# Fitting a nanobody to an archaeal acylphosphatase

How can a binder cover greasy side chains while satisfying the charges and exposed backbone beside them? That is the problem at this site on an acylphosphatase from a Candidatus Woesearchaeota archaeon, where a highly charged helix lies next to strands bearing isoleucine and leucine.

Target sequence: MHGLWSKAQCKDADMIALSIIIKGRVQGVHYRRFAKQLADRLGLKGWIRNLENGDVEVLVQGARYKLEIFSEGLRKGPPNSRIDSIEIKKVKEDDFSGFSIIEQT

Starting nanobody: QVQLVESGGGLVRPGGSLRLSCAASGSGIDLYDMGWYRQAPGKQRELVARISTDGSINYADSVKGRFTISRDNAKNAVYLQMNSLKPEDTAVYYCNAENLLDADEEYWGQGTQVTVSS

This is the structural model for those sequences.
Amino acid sequence: MHGLWSKAQCKDADMIALSIIIKGRVQGVHYRRFAKQLADRLGLKGWIRNLENGDVEVLVQGARYKLEIFSEGLRKGPPNSRIDSIEIKKVKEDDFSGFSIIEQT
Amino acid sequence: QVQLVESGGGLVRPGGSLRLSCAASGSGIDLYDMGWYRQAPGKQRELVARISTDGSINYADSVKGRFTISRDNAKNAVYLQMNSLKPEDTAVYYCNAENLLDADEEYWGQGTQVTVSS
Repeated sequence: MHGLWSKAQCKDADMIALSIIIKGRVQGVHYRRFAKQLADRLGLKGWIRNLENGDVEVLVQGARYKLEIFSEGLRKGPPNSRIDSIEIKKVKEDDFSGFSIIEQT
Repeated sequence: QVQLVESGGGLVRPGGSLRLSCAASGSGIDLYDMGWYRQAPGKQRELVARISTDGSINYADSVKGRFTISRDNAKNAVYLQMNSLKPEDTAVYYCNAENLLDADEEYWGQGTQVTVSS
């Protein structure tokens, strides 16, 4: 009987979804435009929005390798930004056609 | 690929304090759950403290209230503040990094010795 290689079982190789909270001077510094440009270049899907408390929230979905590059980009940020913390957790996948900036009240 | 180097160990009297540092290199740690483990001679390695990518923290019962873990992802570093040290805290302390996106991707430092003795 042959053993199966089940211990390297990733959920699948397609998609991982992350919820990200970015704290610092991240509003009014073109942070969302910066992040959208990076997500579009990487083919990542999801959205980004400003929160009322001054934070930025991202939901982003894609392949592991692309998410690693995106996370490094979020740490760097655009000129005039200051990133004080980035909090990340895995979340449930969803269907998105692209990466959008959300304008909500 | 992440490399981890611990520092800050040493000899201290009971009731003393030490601050351990773990410097990460090769990659940022934003996507890594970080932890401190310890191993005394002849004993199994045990969890001391863990700080997740979302900021949540977990301590071993034996160190609650005495030890504080923190991370500074901008400096690519993790810290363990150890107060009210006891002889039972004597061990080699290891930093650990586990990739949020792949739990099989795990890295260990070489360790730093902490000795609590009169």

All structures and binding effects here are model predictions, so experiments might tell a different story. Numbering is sequential along each chain, not by an antibody scheme. Each step alters the working design, the best nanobody so far. Substituted residues are always the nanobody's, and their contact partners are the target's.

## Step 1

Leu31 in CDR1 rests on target Glu68, Ser71 and Ile88. Thr53 in CDR2 touches Ile88 and hydrogen-bonds to its backbone, while Asp104 in CDR3 has no steady partner. What do L31S, T53P and D104R do?

Prediction: The variant binds far worse, with no reliable pose. Serine offers little nonpolar surface and proline lacks a backbone NH, so either could contribute.

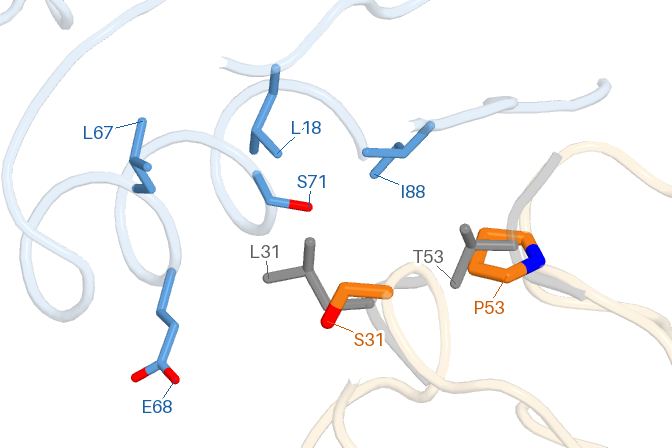
L31S and T53P overlaid on the earlier pose near Glu68, Ser71 and Ile88, with old side chains gray, new ones orange and target residues blue. Only one of the repeated predictions is pictured each time, with dashes for its possible hydrogen bonds; the description keeps to bonds found in a majority of the models.

## Step 2

Ser27 grazes target Glu72, Asp102 forms a salt bridge with Arg64, and Asp104 is unpartnered. How do S27L, D102N and D104E fare?

Prediction: They are predicted to diminish binding greatly, leaving placement uncertain. Removing a charge beside Arg64 is one possible cause.

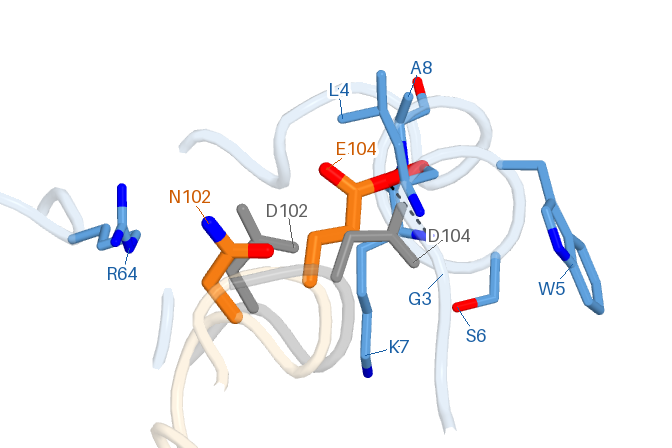
D104E and D102N with target Arg64 and Gly3 through Ala8.

## Step 3

In CDR3, Ala103 has no lasting contact and Glu105 pairs with target Arg64. What follows from A103S and E105D?

Prediction: The variant is predicted to bind better and becomes the working design. Asp105 keeps the salt bridge and Ser103 stays free, while nanobody Asn99 gains a hydrogen bond to Glu68 and Asp102 settles against Arg64. The shorter acid may draw the loop closer, though neither substitution is tested alone.

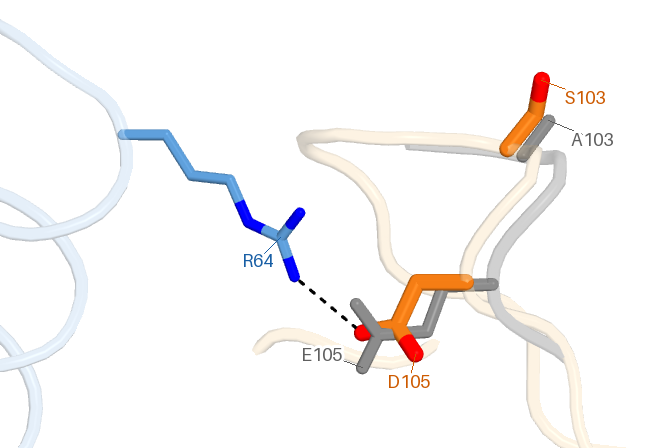
E105D and A103S with target Arg64.

## Step 4

Leu31 covers target Glu68, Ser71 and Ile88, and Thr53 bonds to the Ile88 backbone. What about L31V with T53M?

Prediction: Modelled binding is far worse, and no dependable pose emerges. Valine may reach too little of the surface, and methionine has no hydroxyl for hydrogen bonding.

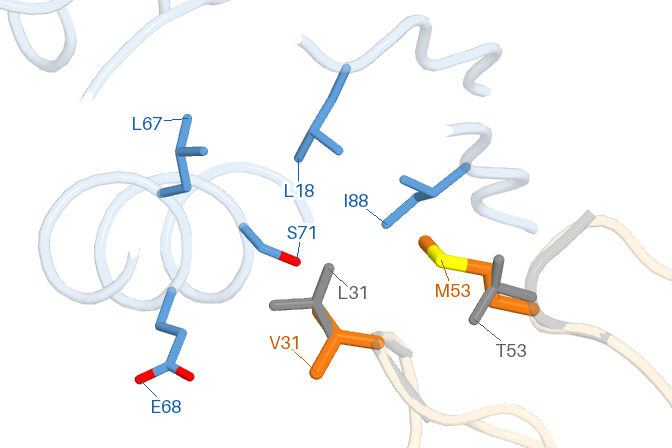
L31V and T53M overlaid on the earlier pose near Leu67, Glu68 and Ile88.

## Step 5

In CDR1, Asp30 forms a salt bridge with target Arg75, while Gly28 and Asp33 lack steady partners. What is the effect of G28S, D30I and D33N?

Prediction: Together they boost predicted binding and are carried forward. Ser28 hydrogen-bonds to Glu72, Ile30 nestles against Ser71, Arg75, Ile86 and Ile88, and Asn33 remains free. The new burial and hydrogen bond plausibly outweigh the lost salt bridge and some lost CDR3 contacts, including Asn99 with Glu68.

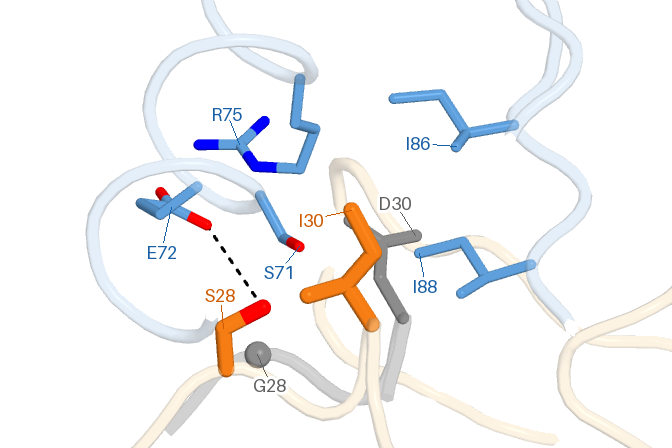
D30I and G28S with target Ser71, Glu72, Arg75, Ile86 and Ile88.

## Step 6

Thr53 holds the target's Ile88 backbone, and Asp102 pairs with Arg64. How does the design respond to T53F and D102S?

Prediction: It is expected to bind far worse. The pose shifts, Phe53 lies against Lys89 and Lys90, Ser102 loses contact, and Ser28 gives up its bond to Glu72. The ring may be too bulky for close strand pairing.

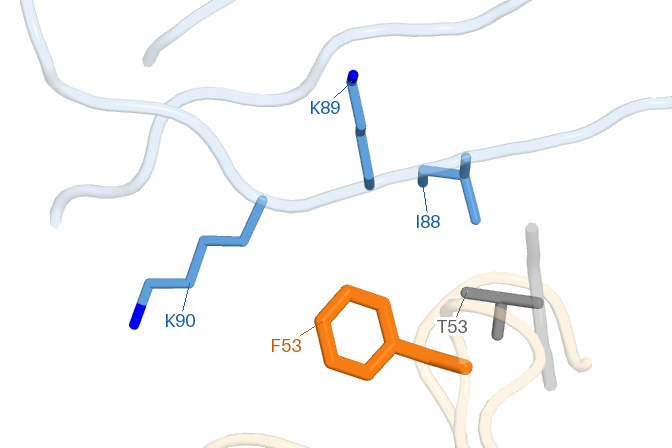
T53F with target Ile88, Lys89 and Lys90.

## Step 7

Leu31 bridges the target's helix, at Glu68 and Ser71, and its strand, at Ile88. What does L31Q do alone?

Prediction: It sharply diminishes predicted binding, and the model cannot place the nanobody with confidence. Glutamine is similar in size, which suggests that a polar amide suits this spot poorly.

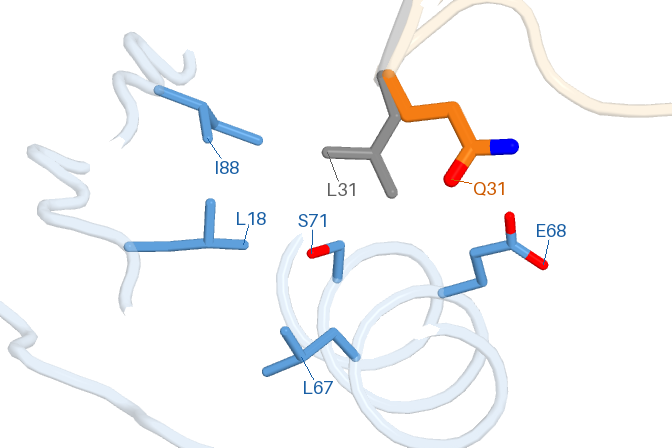
L31Q overlaid on the earlier pose near Leu18, Leu67 and Ile88.

## Step 8

Leu31 sits on target Glu68, Ser71 and Ile88, and Asp54 in CDR2 pairs backbone to backbone with Ile88. What comes of L31F and D54Y?

Prediction: The pair is predicted to bind far worse. Phe31 additionally reaches Leu18 and Leu67, but Tyr54 touches Lys89 without the backbone bond, and Ser28 loses its bond to Glu72. The larger rings may prop the interface open.

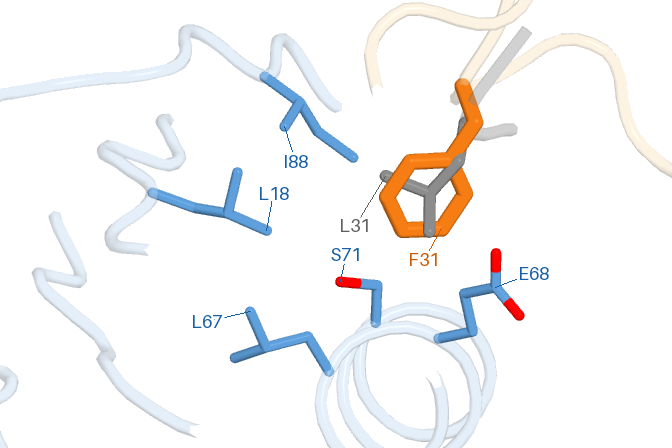
L31F with target Leu18, Leu67, Glu68, Ser71 and Ile88.

## Step 9

In CDR3, Leu101 contacts target Ile16, Arg64 and Lys90, while Asp102 and Asp105 pair with Arg64. What happens with L101D, D102Y and D105Y?

Prediction: Computed binding falls steeply, without a trustworthy pose. Likely costs are the broken salt bridges and a charge placed beside Ile16.

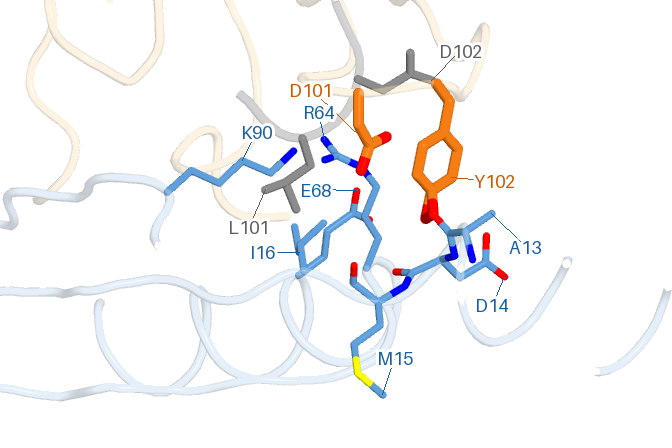
L101D and D102Y with target Ile16, Arg64 and Lys90.

## Step 10

Ser28 bonds to target Glu72 and Thr53 to Ile88, while Leu100 in CDR3 lies across Ile88, Lys89 and Lys90. How do S28H, T53Q and L100S fare?

Prediction: This variant is predicted to bind far worse, and its position is unresolved. Helix and strand contacts are altered at once, so the cause cannot be singled out.

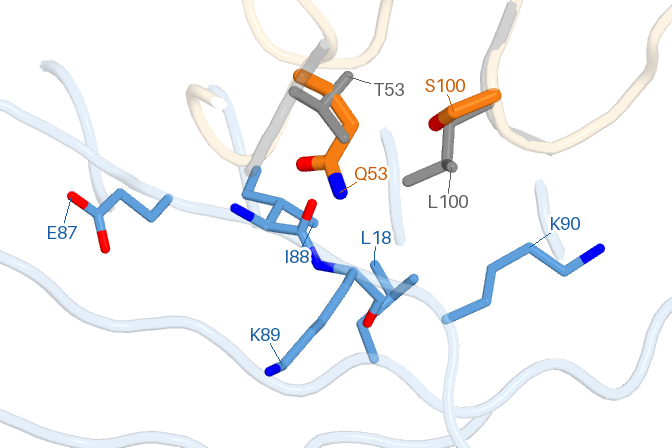
T53Q and L100S overlaid on the earlier pose near Ile88, Lys89 and Lys90.

## Step 11

Leu101 leans on target Ile16, Arg64 and Lys90. What does its isomer do in L101I?

Prediction: The substitution is predicted to boost binding and joins the working design. Ile101 keeps Ile16 and Arg64 but leaves Lys90. Nanobody Tyr32 gains a hydrogen bond to Arg64, Asp54 meets Lys89, and Leu31 leaves Ser71. Branching nearer the backbone may seat the loop more favorably.

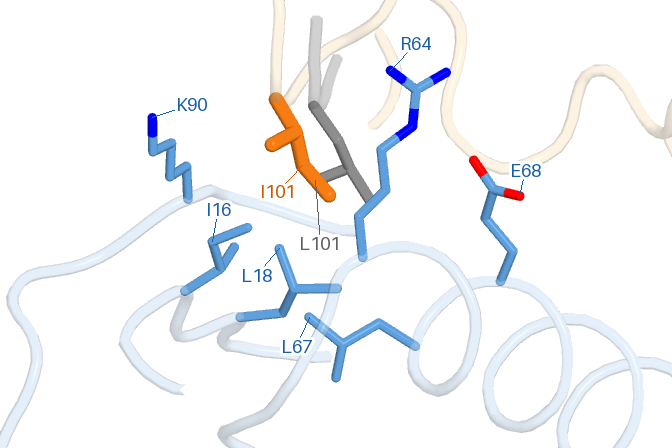
L101I with target Ile16, Arg64 and Lys90.

## Step 12

Ile30 rests against target Ser71, Arg75 and Ile88, and Thr53 bonds to Ile88. What results from I30R and T53H?

Prediction: Expected binding is far worse, with no convincing pose. Arg75 may repel the new arginine, and histidine may crowd the strand.

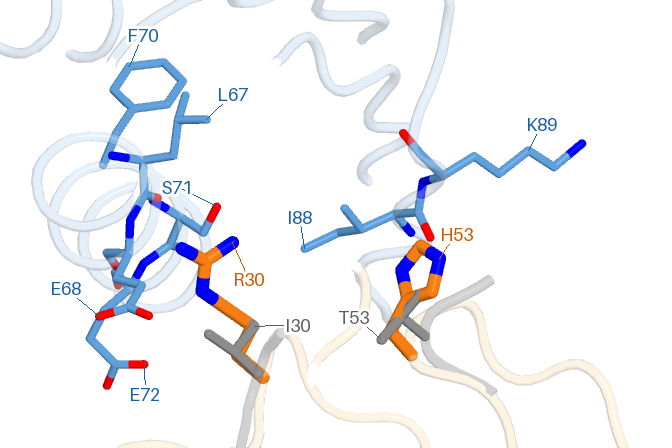
I30R and T53H overlaid on the earlier pose near Ser71, Glu72 and Ile88.

## Step 13

Thr53 both touches target Ile88 and hydrogen-bonds to its backbone. How does T53Y, which retains a hydroxyl, fare alone?

Prediction: It is predicted to bind far worse. Tyr53 spreads over Ile88, Lys89 and Lys90 without those hydrogen bonds, and the shifted pose pulls Leu31 off Ile88. A hydroxyl apparently helps only on a compact side chain.

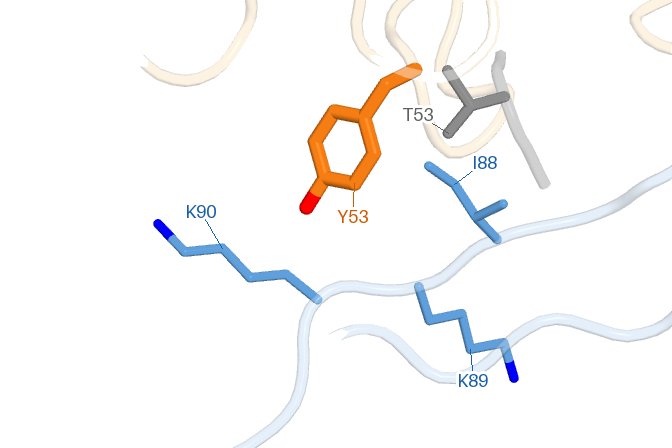
T53Y with target Ile88, Lys89 and Lys90.

## Step 14

Leu31 contacts target Glu68 and Ile88, Asp54 meets Ile88 and Lys89, and Asp102 now only brushes Arg64. What do L31V, D54E and D102L do?

Prediction: They greatly diminish modelled binding and leave the pose in doubt. Valine at 31 recurs from step 4, again with other changes, so its shorter reach is only a suspect.

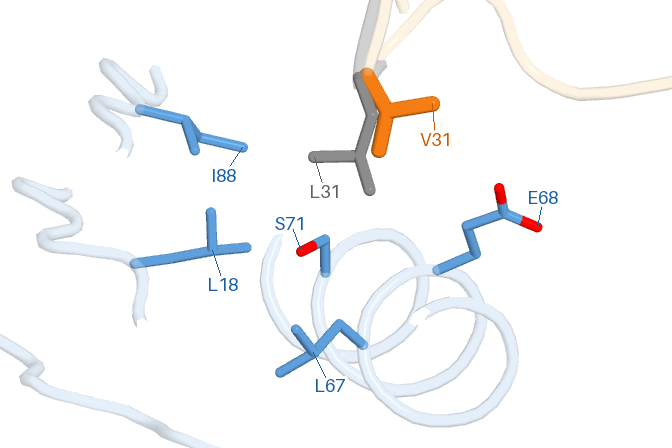
L31V overlaid on the earlier pose near Leu67, Glu68 and Ile88.

## Step 15

Leu31, Asp54 and Leu100 all meet target Ile88, the leucines through nonpolar contact and Asp54 through its backbone. What about L31N, D54N and L100N?

Prediction: The nanobody is predicted to bind far worse and finds no reliable placement. Polar amides probably make a poor cover for Ile88.

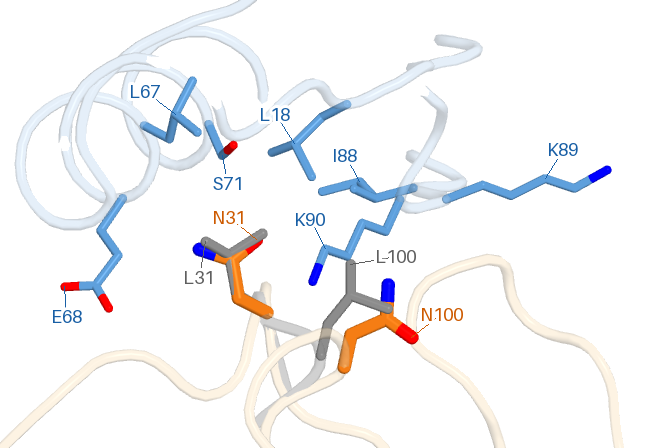
L100N and L31N overlaid on the earlier pose near Ile88 and Lys90.

## Step 16

Thr53 bonds to target Ile88, Leu100 covers Ile88 and Lys90, and Asp105 pairs with Arg64. What follows from T53V, L100F and D105S?

Prediction: Computed binding is far worse. Val53 hardly reaches Ile88, Phe100 contacts Ile16 and Lys90, and Ser105 replaces the salt bridge with a hydrogen bond. Valine mimics threonine's shape, hinting that the hydroxyl matters, though the other substitutions may share responsibility.

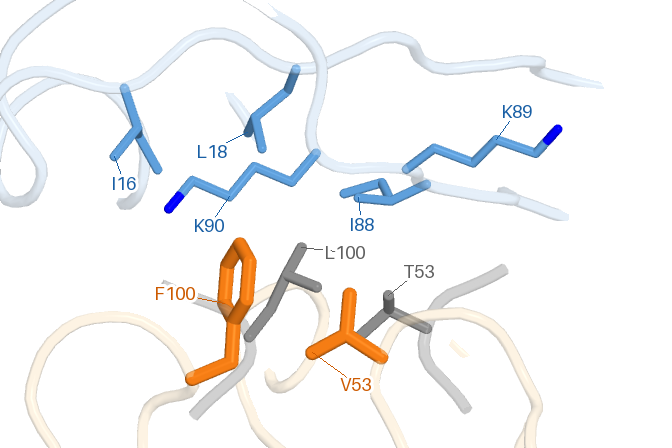
L100F and T53V with target Ile16, Ile88 and Lys90.

## Step 17

Ile30 touches target Ser71, Arg75 and Ile88, Thr53 bonds to Ile88, and Ile101 meets Ile16 and Arg64. How do I30F, T53F and I101F fare?

Prediction: The trio is predicted to diminish binding severely. Each ring finds target surface, with Phe30 reaching Ile86, Phe53 Lys90 and Phe101 Asp14. Yet the pose moves and positions 53 and 54 lose their bonds to Ile88, suggesting that bulk disrupts strand pairing.

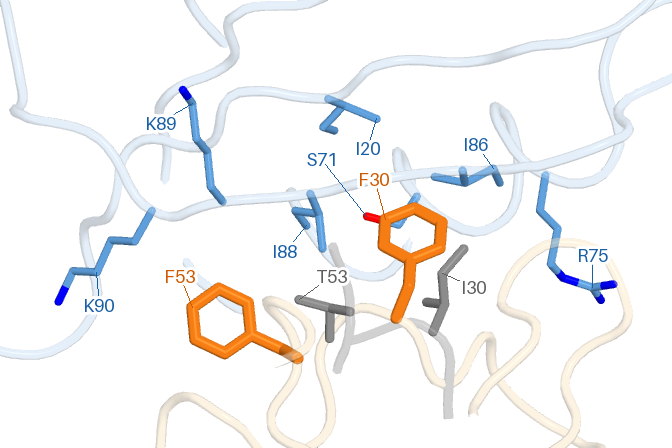
I30F and T53F with target Ser71, Ile86, Ile88 and Lys90.

## Step 18

Target Arg64 has a hydrogen bond with Tyr32, a salt bridge with Asp105 and a glancing contact with Asp102. What do Y32I, D102A and D105N do?

Prediction: The variant is expected to bind far worse. Ile32 has no steady partner, Ala102 and Asn105 merely skim Arg64, and Leu100 leaves Ile88. The arginine probably needs polar partners, including an acid.

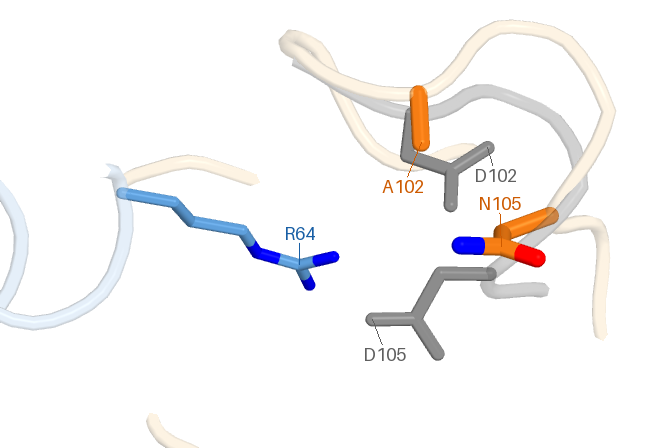
D105N and D102A with target Arg64.

## Step 19

Leu31 lies against target Glu68 and Ile88. What is the effect of L31P?

Prediction: Predicted binding drops drastically, with no credible pose. Proline lacks leucine's reach and may distort CDR1.

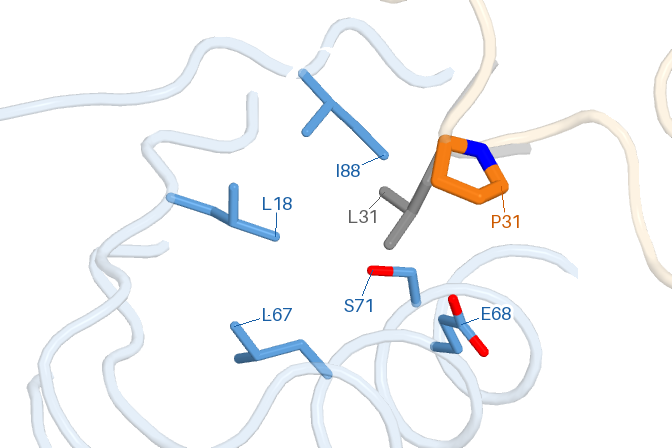
L31P overlaid on the earlier pose near Leu67, Glu68 and Ile88.

## What this target wants

The best design is the one from step 11, carrying G28S, D30I, D33N, L101I, A103S and E105D. It is predicted to bind far better than the start, with a confidently modelled interface.

Final nanobody: QVQLVESGGGLVRPGGSLRLSCAASGSSIILYNMGWYRQAPGKQRELVARISTDGSINYADSVKGRFTISRDNAKNAVYLQMNSLKPEDTAVYYCNAENLIDSDDEYWGQGTQVTVSS

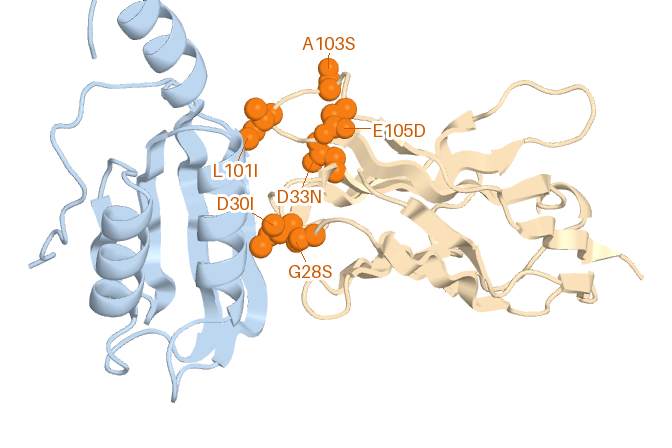
The final complex, with the target pale blue, the nanobody pale orange and side chains that differ from the start as orange spheres.

The predictions favor medium-sized aliphatic side chains at nanobody positions 30, 31 and 100 around target Ile88, and isoleucine at 101 against Ile16 and Arg64. They favor compact Thr53, alongside Asp54, hydrogen-bonding to the Ile88 backbone. Around this core, they favor Ser28 for target Glu72, and Tyr32 and an acidic Asp105 for Arg64.

They disfavor glutamine or proline at 31 and tyrosine at 53, each tested alone. Combined substitutions also caution against any other replacement tried at those positions, polar residues at 100 or 101, stripping Arg64 of its partners, and aromatic bulk that adds contact at the expense of backbone hydrogen bonds.